# Nanobody loop contacts with a Chloroflexota ester cyclase

The starting design was a nanobody (VHH) modelled with all three CDR loops against an ester cyclase from a Chloroflexota bacterium. All structures and binding effects described here were computed, not measured.

Target sequence: MAITSAEMKLRQSREATIREHIDAENHHDPDRAVATFSSYQASYDVPSMGEAGQPADANAVRAMWVGIITAFPDIHIEPGPLYHGDNHVFMEVQMTGTQQADFAGIPATGRSFDARVACLYEFEEDQLVCERVYFDFAGIMRQLGVLPM

Starting nanobody: QVQLVESGGGLVQAGDSLRLSCAASGRTSGLLISGWFRQALGKEREFVAVILMFLDITYYTDSVKGRFTISRDNAKNTVYLQMNSLKPEDTAVYYCARRYPFNAGSTSSPESYNYWGQGTQVTVSS

Modelled complex:
């Protein structure tokens, strides 16, 4: 069965939101990134970061990204293909950065990481409400020299 | 509310060992970084050791590396500092502290910690 015109428009709207979100992140503009979430819910779920990876309002999301950009001032997100489900969009990205400040209690290493990251964008209709992020935290720590290889 | 209580301090001879305990109570969820600091008479509070409980990573100030070990017992919500080969220059009031991982500031900076104990005196005679 072909995708309906309404479903196609919904997918296009969701993709435009994700594209703006990633562009804001790559320009290190947390306010722009937060603005891509719905007016009623802005949240992340990053299991590798525990409680600190579960900001549940716009201010908390902004603060999380400010911390990431401070620690990795060259952070870059290379987007991959988007896969649409009923209420979510999935994408793998390649993420790179160099640690120039403390991050999660880990002193600045001056070392770089290059990691594949899975992103699940949760939507209510065309409104982004949560981003779930999955990555190999131990693998990143090994690249940064915090854990042995 | 969060309370931290240090115990295990005392007067010992150079070369002796002591084990300090820091028992935490209250709403400690998310306070996943625990540190030990010390303050000698007339000096500023200085970093001794830290454990990042979510990765079991430890860091130590240079003067205690190889002699001191920070560890934890999650079931008792308690963090320990094992102090071996004690020296007179280790004499201080020892404080435990807890913070959230994503607080601003280095884990070696006392200002980055949310909760502090009241301290326990360690005196090492020559």
């Amino acid at each position: 069965m072909a995708i309906t015109s309404a479903e196609m428009k919904l997918r296009q709207s969701r993709e435009a939101t994700i594209r703006e979100h990633i562009d804001a992140e790559n320009h290190h503009d947390p306010d722009r990134a937060v603005a891509t979430f719905s007016s009623y819910q802005a949240s992340y779920d990053v299991p590798s970061m525990g409680e600190a990876g579960q900001p549940a309002d716009a201010n908390a999301v902004r603060a999380m990204w400010v911390g990431i950009i401070t620690a990795f001032p060259d952070i870059h997100i290379e987007p991959g293909p988007l896969y649409h489900g009923d209420n979510h969009v999935f994408m793998e990205v390649q993420m790179t950065g160099t640690q120039q400040a403390d991050f999660a209690g880990i002193p600045a290493t001056g070392r770089s990481f290059d990691a594949r990251v899975a992103c699940l964008y949760e939507f209510e209709e065309d409104q982004l409400v949560c981003e779930r992020v999955y990555f190999d935290f131990a693998g990143i720590m090994r690249q940064l020299g915090v854990l042995p290889m | 509310q969060v309370q931290l209580v240090e115990s295990g301090g005392g007067l010992v001879q150079a070369g002796d060992s002591l084990r300090l305990s820091c028992a935490a109570s209250g709403r400690t969820s998310g306070l996943l970084i625990s540190g030990w600091f010390r303050q000698a008479l007339g000096k500023e509070r200085e970093f001794v050791a830290v454990i990042l409980m979510f990765l079991d990573i430890t860091y130590y100030t240079d003067s205690v590396k190889g002699r001191f070990t920070i560890s934890r017992d999650n079931a008792k919500n308690t963090v320990y500092l094992q102090m071996n080969s004690l020296k007179p220059e280790d004499t201080a009031v020892y404080y435990c502290a807890r913070r959230y991982p994503f607080n601003a500031g280095s884990t070696s900076s006392p200002e980055s910690y949310n909760y502090w104990g009241q301290g326990t005196q360690v005196t090492v005679s020559s």

Numbering runs sequentially along each chain, not by an antibody scheme. In CDR1, the Gly30 backbone hydrogen-bonded to target Glu51. In CDR2, Leu52, Phe54, Leu55, Ile57 and Tyr59 covered the target's Ala104–Pro107 loop, Phe137 and Val146. In CDR3, Pro101 and Thr107 met that same loop, while Phe102 lay among target Met49, Ala52, Phe103 and Ala104.

Each candidate carried swaps in the working design, meaning the best nanobody up to that point.

## CDR3 and the target's Ala104 loop

Pro101Gly greatly reduced predicted binding. The proline had rested against target Ala104 and made a backbone hydrogen bond with target Gly105, whereas the glycine candidate could not be placed reliably. Glycine may have left this part of CDR3 too flexible.

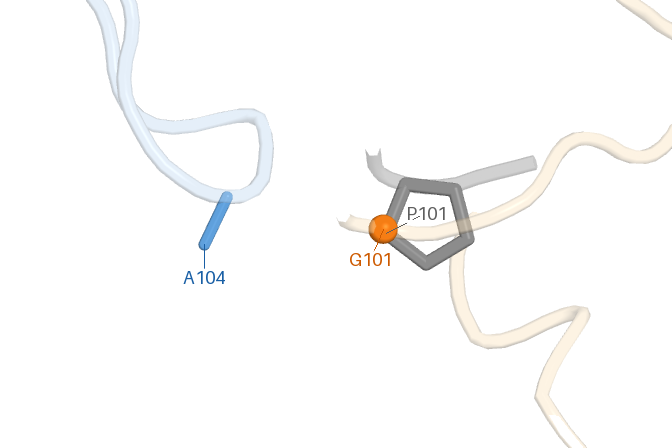
Pro101Gly beside target Ala104, with the old side chain in gray, the new residue in orange and the target in blue. The close-ups each come from a single predicted structure, whose polar contacts are dashed; the description keeps to bonds found in a majority of the models.

Tyr59Ile, Phe102Leu and Gly105Ser together ranked far worse, with no dependable model of the complex. Binder Tyr59 had touched target Pro107, binder Phe102 had occupied the nonpolar patch around target Met49, and binder Gly105 had lacked a steady contact. Losing aromatic surface was a plausible cause, but no swap was isolated.

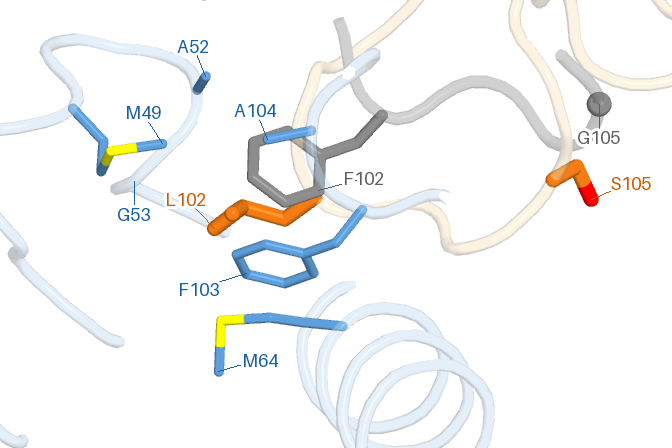
Phe102Leu and Gly105Ser, with target Met49, Ala52, Met64 and Phe103.

A candidate with Tyr100Phe, Pro101Leu and Asn103Leu underperformed badly in silico. Of these CDR3 residues, only the proline had consistently met the target. The new binding position was too uncertain to show which swap mattered.

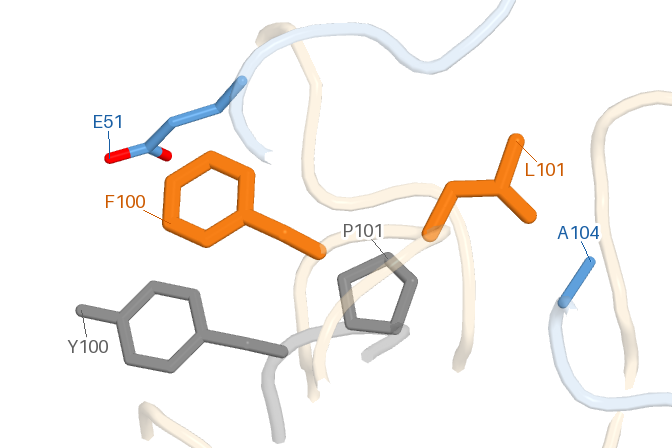
Pro101Leu and Tyr100Phe, with target Glu51 and Ala104.

## CDR1 and the target's Glu51–Gln54 stretch

Ser29Arg, Leu32Gly and Pro101Ala greatly improved predicted binding, and all entered the working design. Binder Ser29 had only grazed target Glu51, while the longer arginine hydrogen-bonded to target Gln54. Binder Gly32 lightly met target Ala52, where leucine had made no steady contact. Binder Ala101 gave up the proline's backbone bond and made only faint contacts.

The nanobody also shifted: its Gly30 now bonded to the backbone of target Glu51, its Ile33 met target Ala104, and its Phe54 reached target Met49. Smaller side chains may have allowed this reseating, but the gain belonged to the swaps as a group.

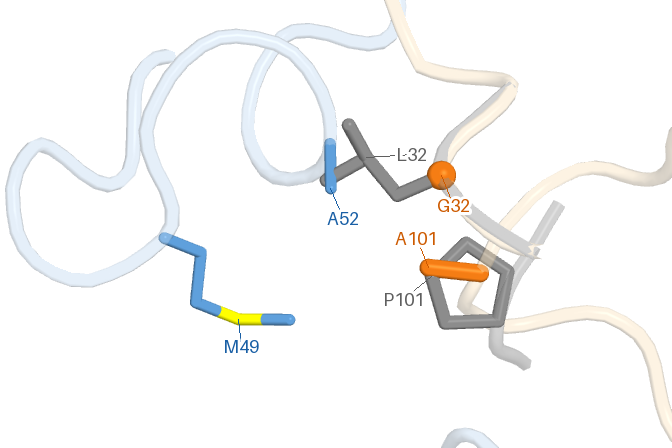
Pro101Ala and Leu32Gly near target Met49 and Ala52, with the old binder laid onto the new pose.

Gly30Arg, Gly32Pro and Ile57Gly were predicted to impair binding severely, and no reliable arrangement emerged. The CDR1 glycines had sat by target Glu51 and Ala52, while Ile57 in CDR2 had brushed target Ile106. Added bulk or stiffness may have disturbed the close approach of CDR1.

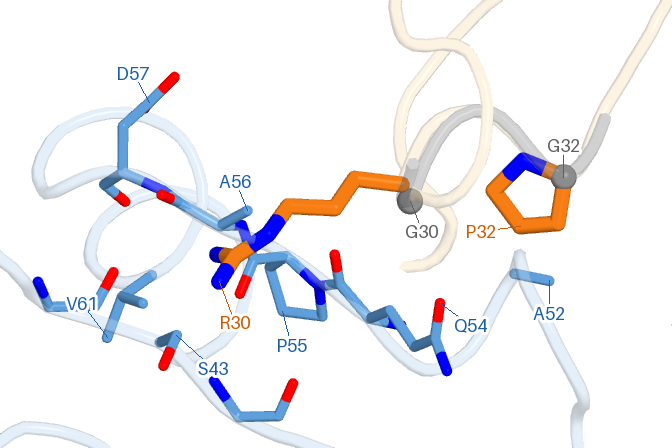
Gly30Arg and Gly32Pro laid onto the earlier design's pose, near target Tyr44, Ala52, Gln54 and Pro55.

## CDR2 beside target Phe137

Leu55Gln left predicted binding essentially unchanged and was not kept. Glutamine preserved the contact with target Phe137, and its amide hydrogen-bonded to the backbone of target Ser48. Binder Phe102 also gained contact with target Ala104. Losses elsewhere, including the backbone bond between binder Gly30 and target Glu51, may have offset these gains.

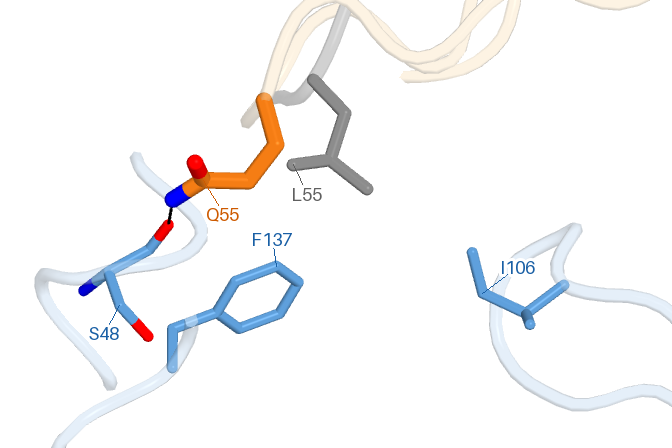
Leu55Gln with target Ser48, Ile106 and Phe137.

## CDR3 beside the target's Ala63 helix

Asn103Leu, this time alone, outperformed the working design in silico and was carried forward. Asparagine had only skimmed target Ala63 and Gly67. Leucine settled against that alanine and made a backbone hydrogen bond with target Ala104, suggesting that this nonpolar helix face suited a hydrophobic partner. Binder Tyr59 also gained a hydrogen bond to the backbone of target Gly105, and binder Phe102 reached target Val46 and Pro55.

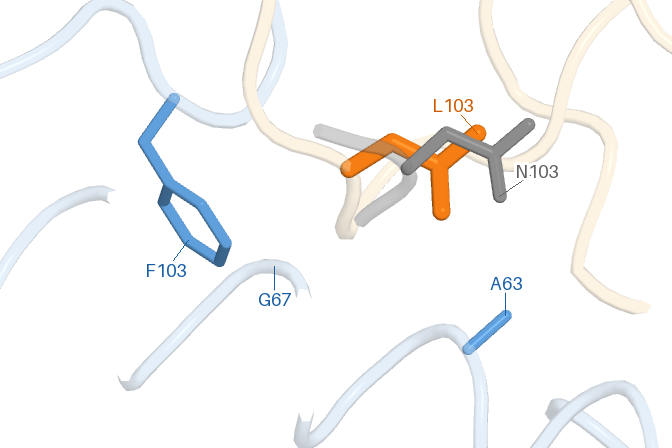
Asn103Leu with target Ala63, Gly67 and Phe103.

## Contacts around target Ala52 and Gly105

Predicted binding fell sharply with Arg27Gly, Arg29Gln and Leu52Tyr, and the complex could not be modelled with confidence. Binder Arg27 had no steady partner, but Arg29 had bonded to target Gln54 and Leu52 had lain against target Gly105. Shorter reach at 29 or crowding at 52 could have been responsible.

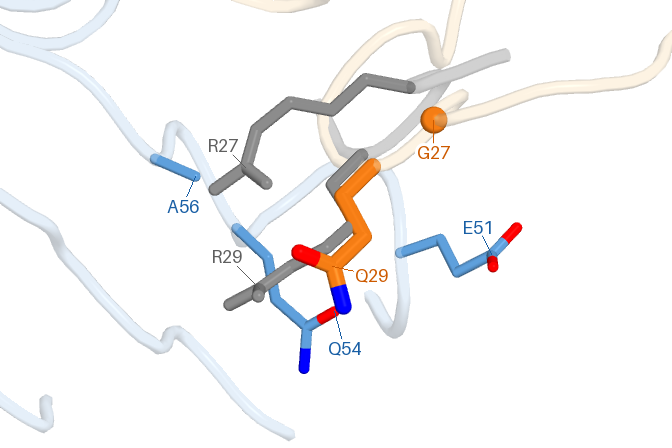
Arg29Gln and Arg27Gly, with target Glu51, Gln54 and Ala56.

The candidate carrying Arg27Gln, Phe54Leu and Tyr59Lys ranked far worse and had no trustworthy placement. In CDR2, it removed the ring spanning target Met49, Ala52, Ala104 and Phe137, along with the tyrosine bonded to target Gly105. Either loss could have contributed.

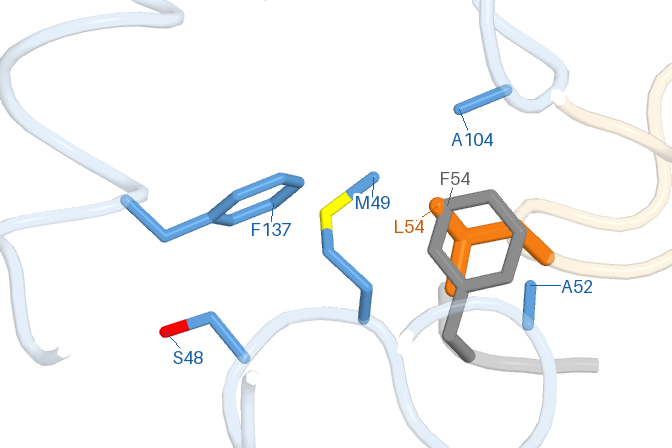
Phe54Leu with target Met49, Ala52, Ala104 and Phe137.

Gly30Leu was predicted to impair binding heavily. Leucine touched target Ala52, Gln54 and Pro55 but lost the backbone bond to target Glu51. Despite some gains in CDR3, binder Phe54, Tyr59 and Tyr100 parted from target Ala52, Gly105 and Ala60, respectively. A bulky side chain here apparently disturbed the fit well beyond CDR1.

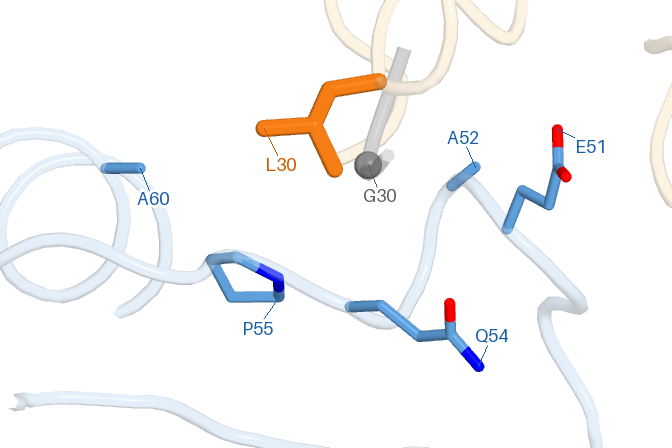
Gly30Leu with target Glu51, Ala52, Gln54 and Pro55.

Thr107Leu in CDR3 underperformed by a wide margin in silico. Leucine sat more fully against target Gly105 than threonine had, but binder Tyr59 lost its bond to that glycine, and binder Phe102 withdrew from target Val46 and Pro55. The local gain seemed to come at the cost of the wider fit.

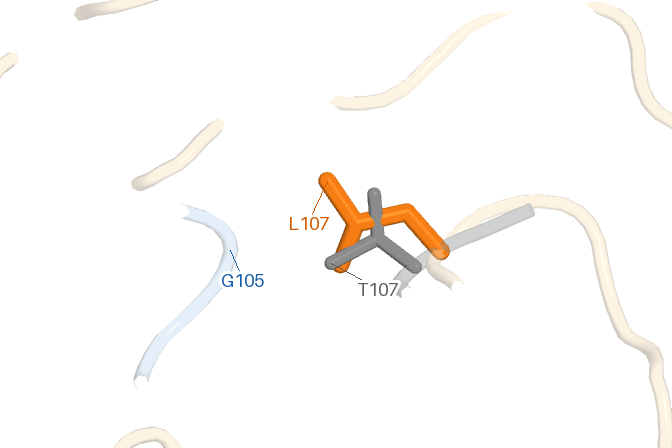
Thr107Leu beside target Gly105.

With Phe54Ile alone, predicted binding was greatly reduced and the nanobody's position became uncertain. Isoleucine is also hydrophobic, so bridging target Met49, Ala52, Ala104 and Phe137 probably depended on the reach and flat shape of the ring.

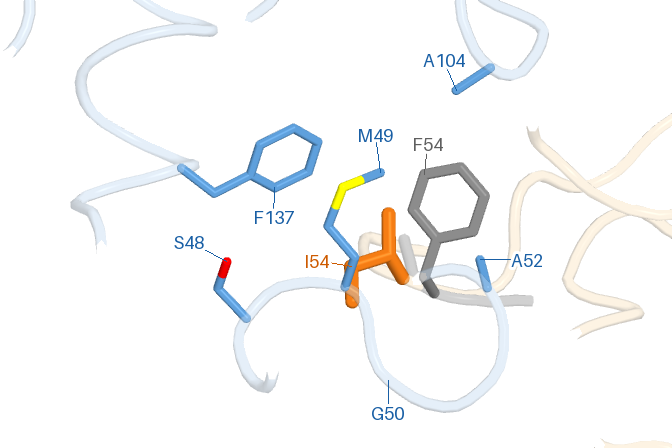
Phe54Ile with target Met49, Ala52, Ala104 and Phe137.

## CDR3 along target Ala63–Thr70

Leu103Gly, Ala104Ser and Thr107Val ranked worse as a set. Binder Gly103 kept only glancing contacts, and binder Ser104 met target Gly67 and Thr70 more loosely than alanine had. Valine, like threonine, hardly reached target Gly105. A backbone bond formed between binder Ala101 and target Ala104, but the one between binder Gly105 and target Asp102 disappeared. Poorer nonpolar coverage of the helix was a likely contributor.

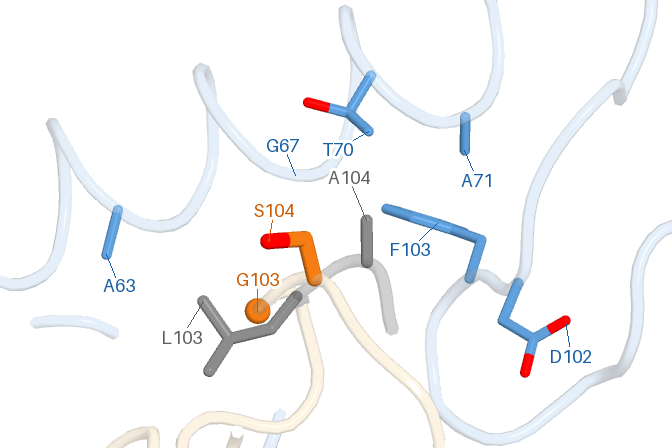
Leu103Gly and Ala104Ser, with target Ala63, Gly67, Thr70 and Asp102.

Leu103Met reduced predicted binding. The backbone bond to target Ala104 survived, but the contact with target Ala63 did not. Flexible, unbranched methionine may have fitted the helix less snugly than leucine.

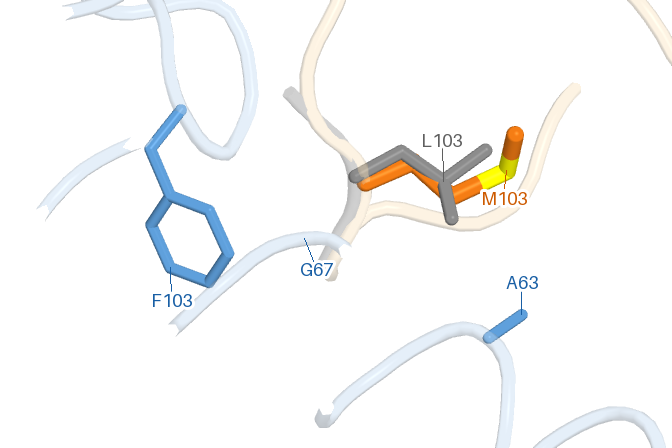
Leu103Met with target Ala63, Gly67 and Phe103.

## Side chains around the target's Phe103–Pro107 loop

Gly32Ile, Ile33Phe and Leu52Ala strongly underperformed in silico, yielding no credible complex. The original binder residues had lain by target Ala52, Ala104 and Gly105, respectively. Enlarging CDR1 while trimming CDR2 may have spoiled the match in shape.

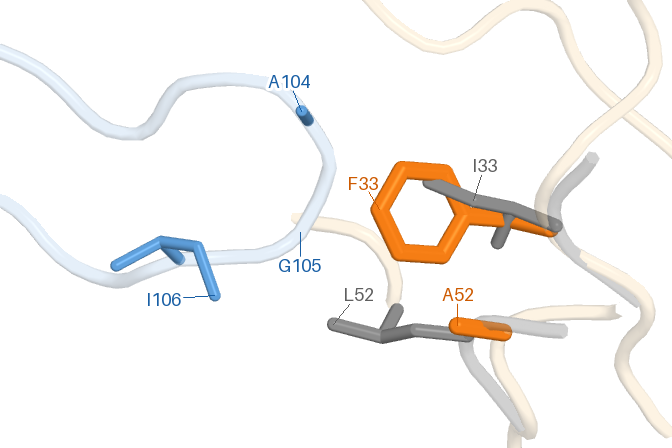
Ile33Phe and Leu52Ala laid onto the earlier design's pose, with target Ala104, Gly105 and Ile106.

Tyr59Arg ranked about level with the working design, so tyrosine stayed. Arginine kept the hydrogen bond to the backbone of target Gly105, suggesting that either long donor could serve. It also touched target Pro107, and binder Ala101 gained a backbone bond to target Ala104, without evident benefit.

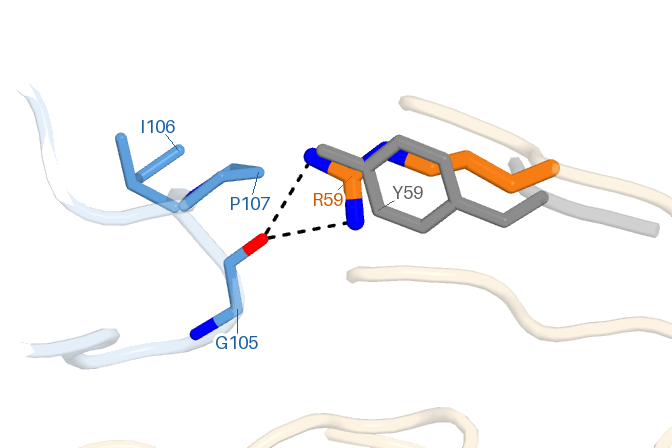
Tyr59Arg with target Gly105, Ile106 and Pro107.

Combining Ile33Leu, Phe54Val and Phe102Leu greatly reduced predicted binding. Binder Leu33 added contact with target Gly105, but Val54 retained only target Met49, and Leu102 no longer reached target Val46, Gly53 or Pro55. Other contacts were both gained and lost. The smaller side chains probably could not fill the space the rings had occupied.

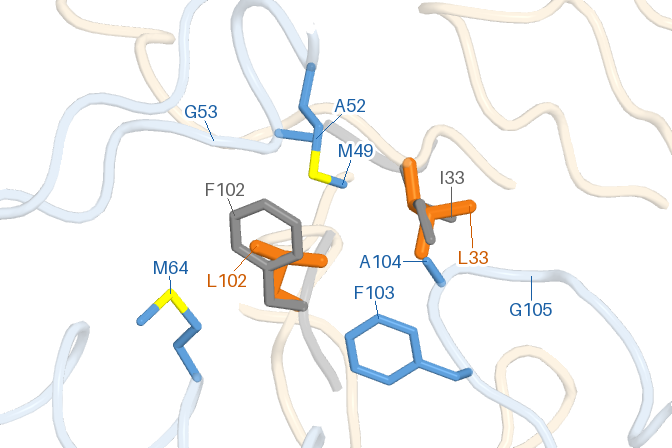
Phe102Leu and Ile33Leu, with target Met49, Met64, Phe103, Ala104 and Gly105.

Leu103Val was predicted to impair binding. Valine kept both the contact with target Ala63 and the backbone bond to target Ala104, although binder Phe102 lost touch with target Pro55. So small a difference did not clearly explain the result.

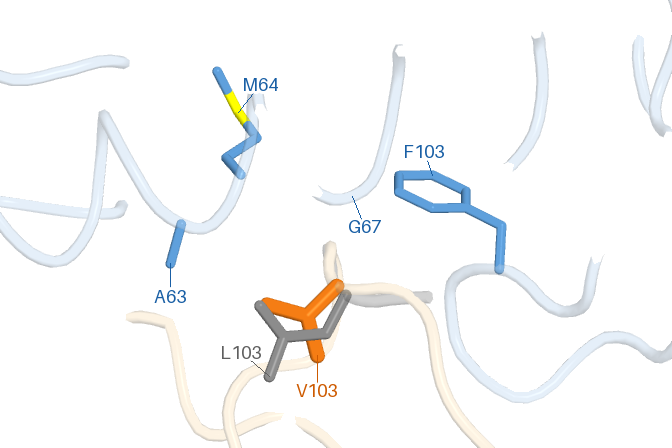
Leu103Val with target Ala63, Met64, Gly67 and Phe103.

## The whole interface

The best design carried Ser29Arg, Leu32Gly, Pro101Ala and Asn103Leu. It ranked far better than the start in silico, and its interface was predicted with moderate confidence.

Final nanobody: QVQLVESGGGLVQAGDSLRLSCAASGRTRGLGISGWFRQALGKEREFVAVILMFLDITYYTDSVKGRFTISRDNAKNTVYLQMNSLKPEDTAVYYCARRYAFLAGSTSSPESYNYWGQGTQVTVSS

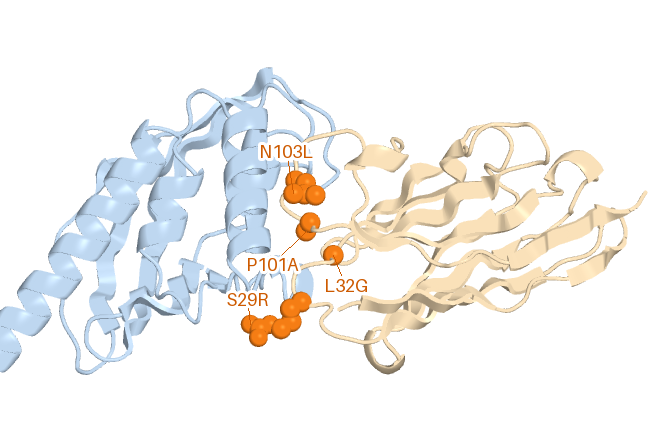
The final complex, with the target in pale blue, the binder in pale orange and side chains that differ from the start as orange spheres.

The predictions favored a hydrophobic center edged by hydrogen bonds to the target's backbone. Binder Phe54 bridged target Met49 and Phe137, and binder Phe102 filled the patch around target Val46, Met64 and Phe103. The case for a ring was firmer at 54, since 102 was changed only alongside other swaps. Against the target's Ala63 helix, leucine was preferred at binder position 103 over asparagine, methionine and valine, with binder Tyr100 and Ala104 covering more of that helix.

At the edges of the binder, the predictions favored glycine at 30, the combination of Arg29, Gly32 and Ala101, and a long hydrogen-bond donor, tyrosine or arginine, at 59. They argued against shrinking the central rings, adding bulk at 30 or 107, or putting glycine at 101. Extra local contact brought no predicted gain when it displaced contacts elsewhere.